A helical tyrosine anchors this site on the target, a PadR N-terminal domain-containing transcription regulator. A 63-residue minibinder gathers side chains from its third and fourth helices around that ring.

Target sequence: MPTNALANPLVLPILGLLVEQPRHPYAVFAELRRRYEYLRVRNATVYTLLNTLARAGWVEEVEQQTSALSTTEAGRDALAERVATELGSSSLSSDAVFMTALAYIGILAPDDAIDALRARRERIRIEQKLLADTLERVDASQLHMIEAHYYLDRLRHDAAWIERTIDRIRDGSLAWR

Starting binder: MERMMRLSRERLMRILRAQLERGYISRDIYRQVRKLNREQMADYIASALSEFGIGEEFEEYIQ

A model of the two together, with the target as the first chain:
């Protein structure tokens, strides 16, 4: 099944940049290249995607005769949906997608952010248990499994951070704005 | 890419117009790109030639 253009991984950070402030198309490209070097952003791809987003009704010109773009209400809704999905469902072993979505977590209502983070926490809990059980059963030196010990430590850190962050959203100590 | 950055704005505009005429870019994209300065325009055009796989077709414009 072919992937539609709106599933492009650049859609989330492009909409995010436009929510932050209006930007001309080249400024979107330049900022993506600067912030997200790992995405290997191509200039022409950004222009094509911006026009696709405009046709979808997610992006529009700020004023007549200006090329500065901003999100529409539909575009902000699309961003929120994408952020919630990536927070909850993106890979546990690759941080780039999670961190990008996390940068825009504030687009979600607090309860929606908590729900996404809880879904991720549960996935981490399952992965932690499986990995810890495996390492307990293996009677090999720690050096032979050093990368697995590293990953287990990282999962524990991520889970703890997520849990503290959920608590801070819930009790209001993390300002939601 | 390196050669594109050395082209004059006039030559870059010829390539951009040809891309529009041949259907590789929309009128909306053409309108946006033509507002760029020379270096930014060259950067876009190099990216487009690579992305569309049409560098060979436009070689005569670059010489």
């Amino acid at each position: 099944m072919p992937t539609n253009a709106l599933a492009n991984p650049l859609v989330l950070p492009i909409l995010g940049l436009l929510v932050e402030q209006p930007r001309h198309p080249y400024a979107v490209f330049a900022e993506l290249r600067r912030r997200y070097e790992y995405l290997r952003v191509r200039n022409a791809t950004v222009y094509t995607l911006l026009n696709t987003l405009a046709r979808a009704g997610w992006v529009e010109e700020v004023e007549q005769q200006t090329s500065a773009l901003s999100t529409t209400e539909a575009g902000r809704d699309a961003l929120a949906e994408r952020v919630a999905t990536e927070l909850g469902s993106s890979s546990l072993s690759s941080d780039a997608v999670f961190m990008t979505a996390l940068a825009y977590i504030g687009i979600l209502a607090p309860d929606d952010a908590i729900d996404a983070l809880r879904a991720r926490r549960e996935r981490i809990r399952i992965e932690q248990k499986l990995l810890a059980d495996t390492l307990e059963r293996v009677d090999a030196s720690q050096l032979h499994m050093i990368e697995a010990h590293y990953y287990l430590d990282r999962l524990r850190h991520d889970a703890a951070w997520i849990e503290r962050t959920i608590d801070r959203i819930r009790d209001g100590s993390l300002a939601w704005r | 890419m390196e050669r594109m950055m050395r082209l004059s704005r006039e030559r870059l505009m010829r390539i951009l117009r040809a891309q529009l005429e041949r259907g590789y870019i929309s009128r909306d994209i053409y309108r946006q790109v033509r507002k760029l300065n020379r270096e930014q325009m060259a950067d876009y055009i190099a990216s487009a030639l690579s992305e569309f796989g049409i560098g060979e077709e436009f070689e005569e414009y670059i010489q």

The tyrosine is target Y47, contacted by binder I29, Q32, V33 and Y44. All structures and outcomes here are computed rather than measured. Mutations are always in the binder, and each mutant is compared with its parent, the best design so far.

## Mutant 1: D43R+E51Y

On helix 4, binder D43 hydrogen-bonds to target Y26 and forms a salt bridge with R33; binder E51 does likewise with target T45 and R42. The predicted consequence for complex formation is a loss. No reliable pose emerges. Removing both salt bridges may be responsible, though the mutations' effects cannot be separated.

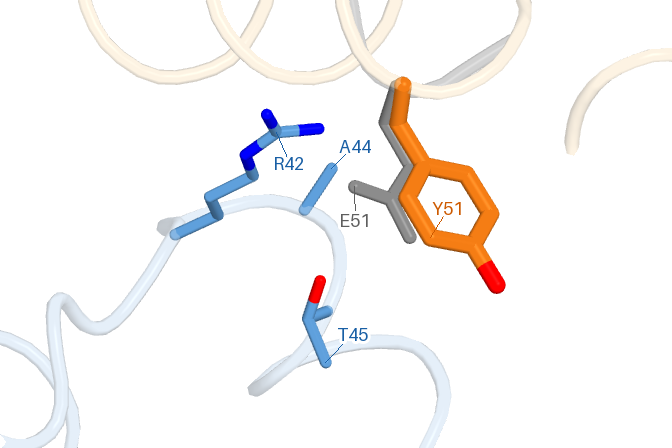
E51Y overlaid on the parent's pose, with the old side chain gray, the new one orange, and target R42, A44 and T45 blue. These views use one predicted model apiece and draw its polar contacts as dashes; some don't hold up in repeat predictions, and the text doesn't count them.

## Mutant 2: Q40F

Binder Q40, on helix 4, rests against target Y26. The takeaway for Q40F is that predicted binding deteriorates. The mutant's placement is uncertain; perhaps a rigid ring fits poorly beside that tyrosine.

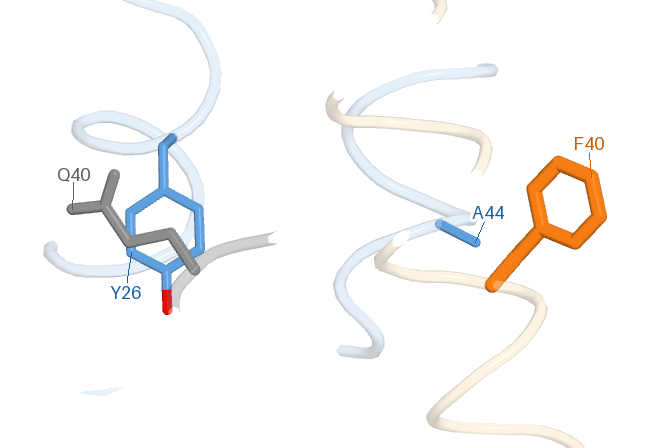
Q40F overlaid on the parent's pose, with target Y26 and A44.

## Mutant 3: Q40D

Aspartate now replaces the same glutamine beside target Y26. Relative to the parent, Q40D is likely detrimental to binding. Its contacts are unresolved, but a short, charged side chain plausibly covers an aromatic ring poorly.

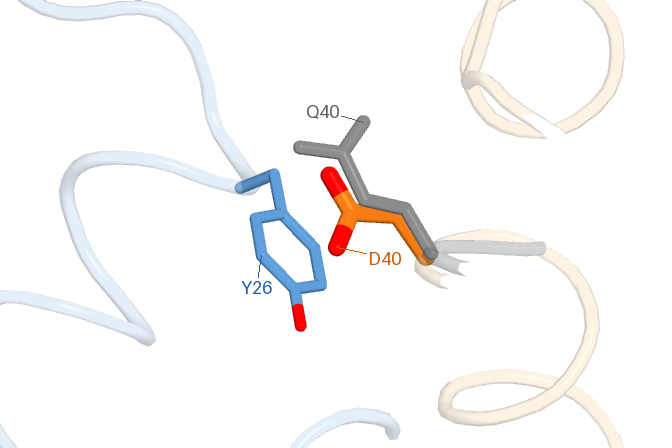
Q40D overlaid on the parent's pose, with target Y26.

## Mutant 4: I29G

Binder I29, on helix 3, lies against target Y47 and N51. With I29G, the binder is expected to hold the target less firmly. No dependable pose results. Glycine removes the packing side chain and may also loosen the helix.

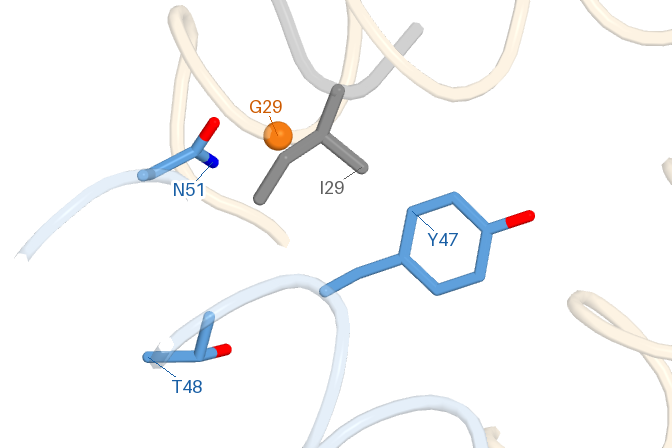
I29G with target Y47, T48 and N51.

## Mutant 5: D43M

Binder D43, the partner of target Y26 and R33, now changes alone. The computed result is a loss in binding, with no clear docking. Methionine, like arginine earlier, probably cannot replace the carboxylate's polar interactions.

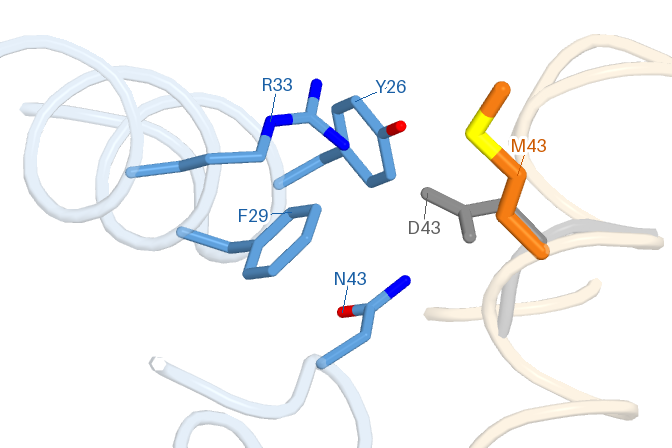
D43M overlaid on the parent's pose, with target Y26, F29, R33 and N43.

## Mutant 6: A48F

Binder A48, on helix 4, only grazes target A44. With phenylalanine here, predicted binding deteriorates. The complex is poorly defined, possibly because there is no room for a ring.

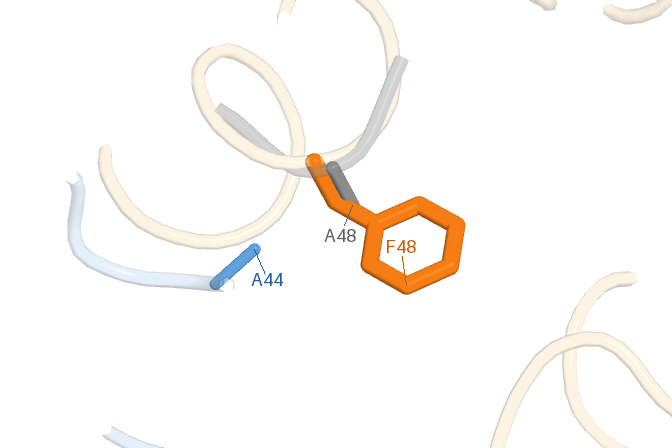
A48F with target A44.

## Mutant 7: S50D

Binder S50, on helix 4, just reaches target R42. S50D is likely highly beneficial for binding, and this mutant becomes the parent. The aspartate forms a salt bridge with target R42, while binder E51 gives up its own and binder D43 gains a hydrogen bond to target N43. Extra negative charge beside the arginine plausibly drives the gain.

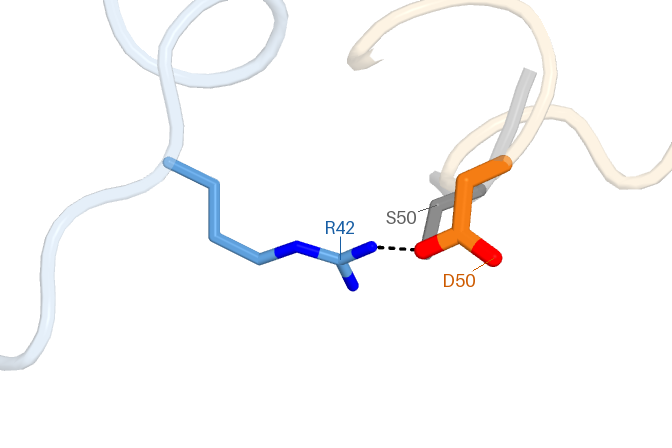
S50D with target R42.

## Mutant 8: M4V+D28R

Binder M4, on helix 1, has no stable target contact, and D28, on helix 3, brushes target N51 and R55. With both mutations, the binder is predicted to hold the target more firmly, and both carry forward. Binder V4 remains out of contact, while R28 hydrogen-bonds to target N51. Position 28 is the more obvious explanation, but neither mutation is tested alone.

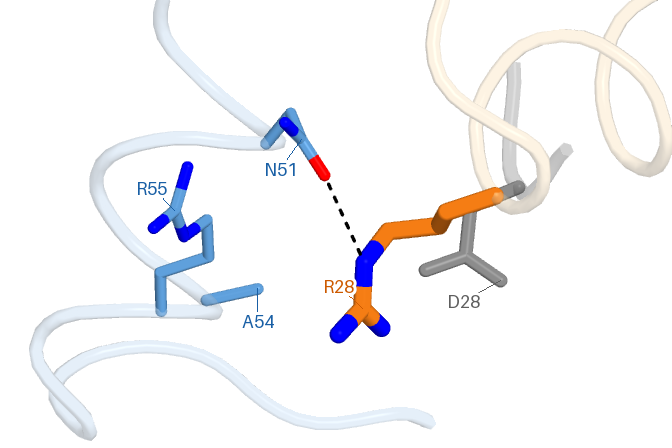
D28R with target N51, A54 and R55.

## Mutant 9: L36Y

Binder L36, in the loop between helices 3 and 4, leans on target Y26. The predicted consequence for complex formation is a large loss. No trustworthy pose remains; the larger, more polar tyrosine may not fit where leucine does.

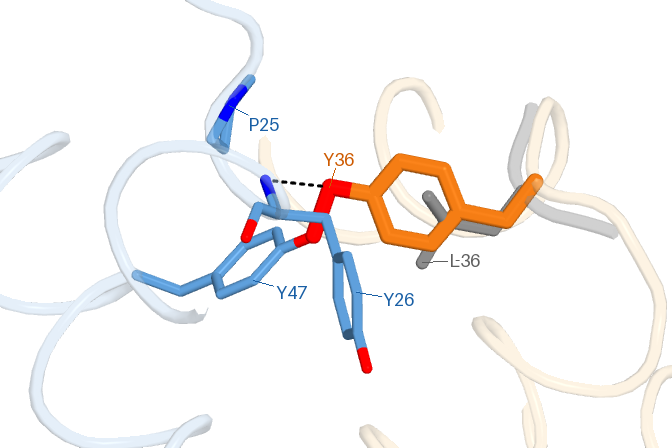
L36Y with target P25, Y26 and Y47.

## Mutant 10: R28Q

Binder R28 hydrogen-bonds to target N51. The takeaway for R28Q is that modelled binding holds steady, so the parent stays. Glutamine bonds to target E61 instead, perhaps trading one polar contact for an equivalent one.

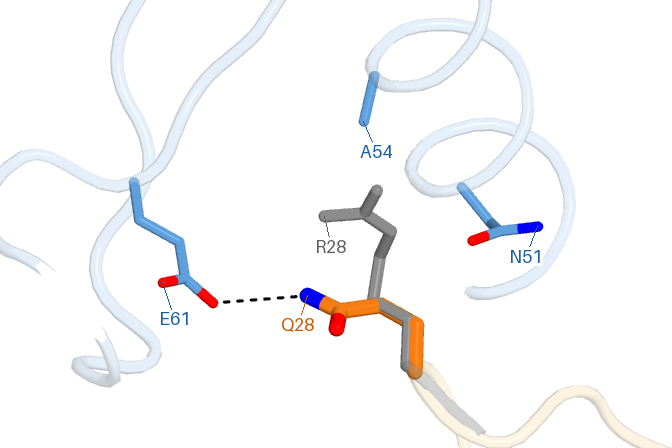
R28Q with target N51, A54 and E61.

## Mutant 11: Y44F+E51Y

On helix 4, binder Y44 sits against target N43, A44 and Y47. Binder E51 touches target R42 and A44, and hydrogen-bonds to the backbone of A44 and T45 and the T45 side chain. The pair is likely very detrimental to binding, and no convincing pose emerges. Losing the glutamate's hydrogen bonds is a plausible cause, but the missing hydroxyl at binder position 44 could also matter.

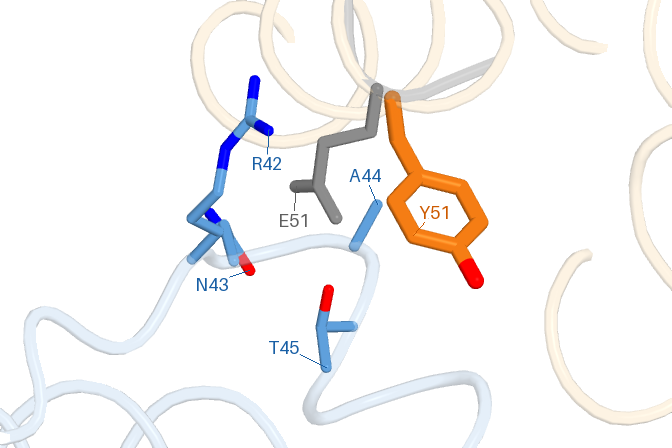
E51Y overlaid on the parent's pose, with target R42, N43, A44 and T45.

## Mutant 12: D50E

Binder D50 forms the salt bridge with target R42. With D50E, the binder is expected to hold the target about as firmly, and aspartate stays. The longer glutamate scarcely contacts the arginine, suggesting that nearby negative charge matters more than a precise bridge.

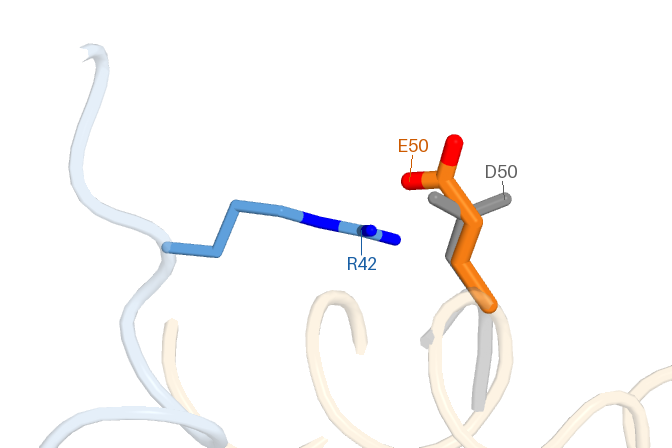
D50E with target R42.

## Mutant 13: Q32W

Binder Q32, on helix 3, contacts target P25 and Y47. The predicted consequence for complex formation is a gain, and Q32W joins the parent. Tryptophan keeps those contacts, extends to target L50, N51, S67 and L69, and hydrogen-bonds to target E61. Its broad indole probably buries nonpolar surface while offering an NH to the carboxylate.

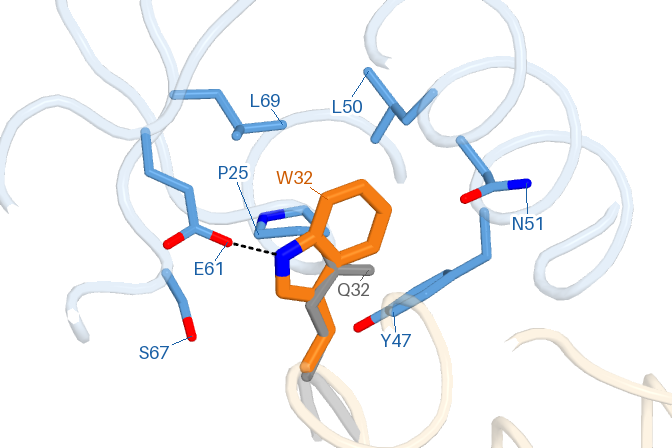
Q32W with target P25, Y47, L50, N51, E61, S67 and L69.

## Mutant 14: Q40I

Binder Q40 still rests on target Y26. With isoleucine, predicted binding holds steady, and glutamine is kept. I40 retains the contact, and binder E51 gains a hydrogen bond to the target N43 backbone. Binder S47 loses its bond to that backbone, while binder L36 loses its packing and D43 its hydrogen bond with target Y26. Isoleucine may fit better than phenylalanine or aspartate, although those are tested in an earlier parent.

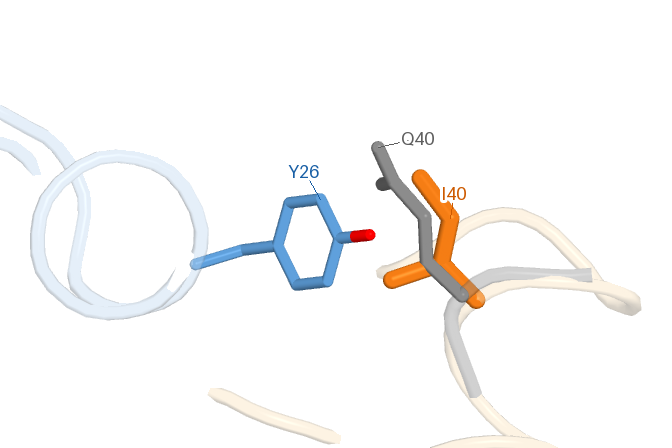
Q40I with target Y26.

## Mutant 15: Q63N

Q63, the binder's last residue, has no lasting target contact. Q63N is likely neutral for binding and is not retained. Asparagine makes no stable contact either, which presumably explains the indifference.

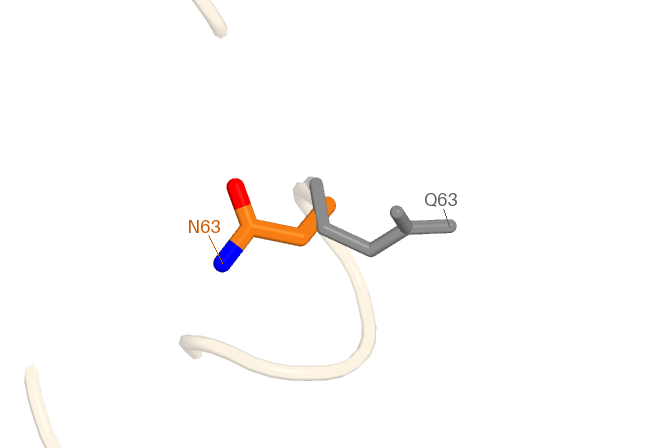
Q63N, with no target residue near enough to draw.

## Mutant 16: I29S+V33F

On helix 3, binder I29 and V33 both press against target Y47, and I29 also meets target N51. With these mutations, the binder is predicted to hold the target far less firmly. It has no well-defined pose. Serine may leave a gap, phenylalanine may crowd the tyrosine, or both.

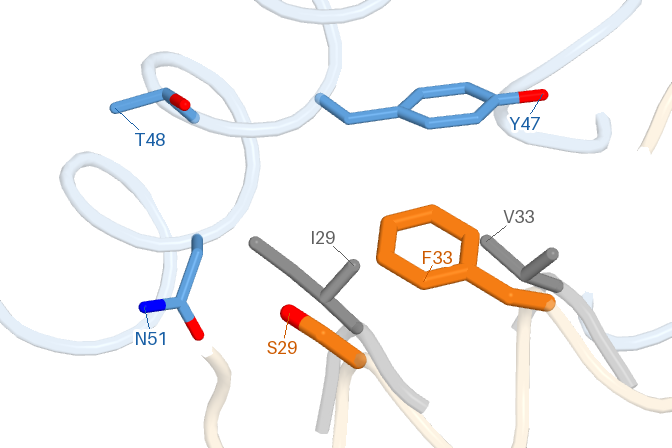
I29S+V33F with target Y47, T48 and N51.

## Mutant 17: R28M

Binder R28 hydrogen-bonds to target N51 and lies along it and target A54. The computed effect on binding is essentially no difference, so arginine stays. Methionine keeps only the A54 contact, and binder W32 loses touch with target S67. Together with R28Q, this suggests that position 28 needs neither a positive charge nor a hydrogen bond.

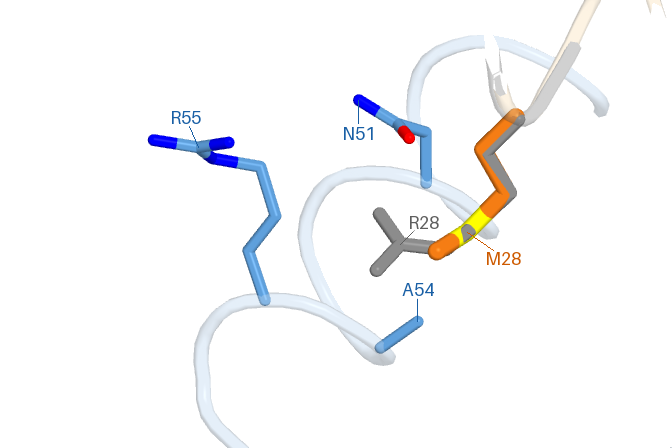
R28M with target N51, A54 and R55.

## What the target wants

The best design is mutant 13, carrying M4V+D28R+Q32W+S50D, and it is predicted to bind far better than the start.

Final binder: MERVMRLSRERLMRILRAQLERGYISRRIYRWVRKLNREQMADYIASALDEFGIGEEFEEYIQ

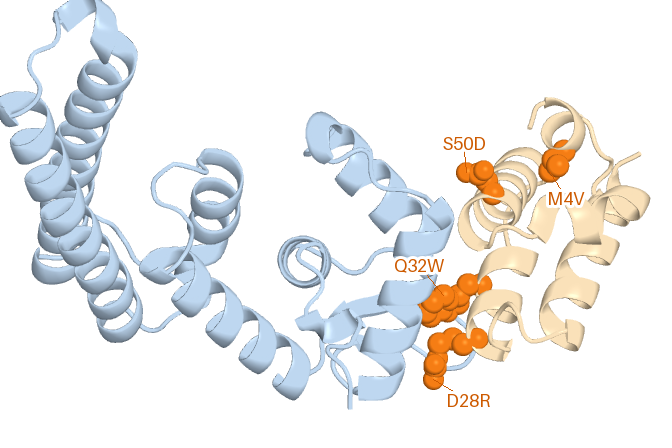
The final complex, with the target pale blue, the binder pale orange, and side chains that differ from the start as orange spheres.

Around target Y47, the predictions favor close hydrophobic packing: aliphatic side chains at binder positions 29 and 33, tyrosine at 44, and tryptophan at 32, reaching toward target L50, L69 and E61. Beside target Y26, they favor leucine at binder position 36 and glutamine or isoleucine at 40.

Along target R42 to T45, they favor polar partners. Binder D43 bonds to target N43 as well as Y26, binder S47 and E51 engage the target backbone, and either acidic residue serves at binder position 50. Binder position 28 is permissive, accepting arginine, glutamine or methionine.

The predictions argue against aromatic rings at binder positions 36, 40 and 48, aspartate at 40, glycine at 29, and losing the acid at 43. I29S, V33F, Y44F and E51Y also warrant caution, although each is tested only as part of a pair.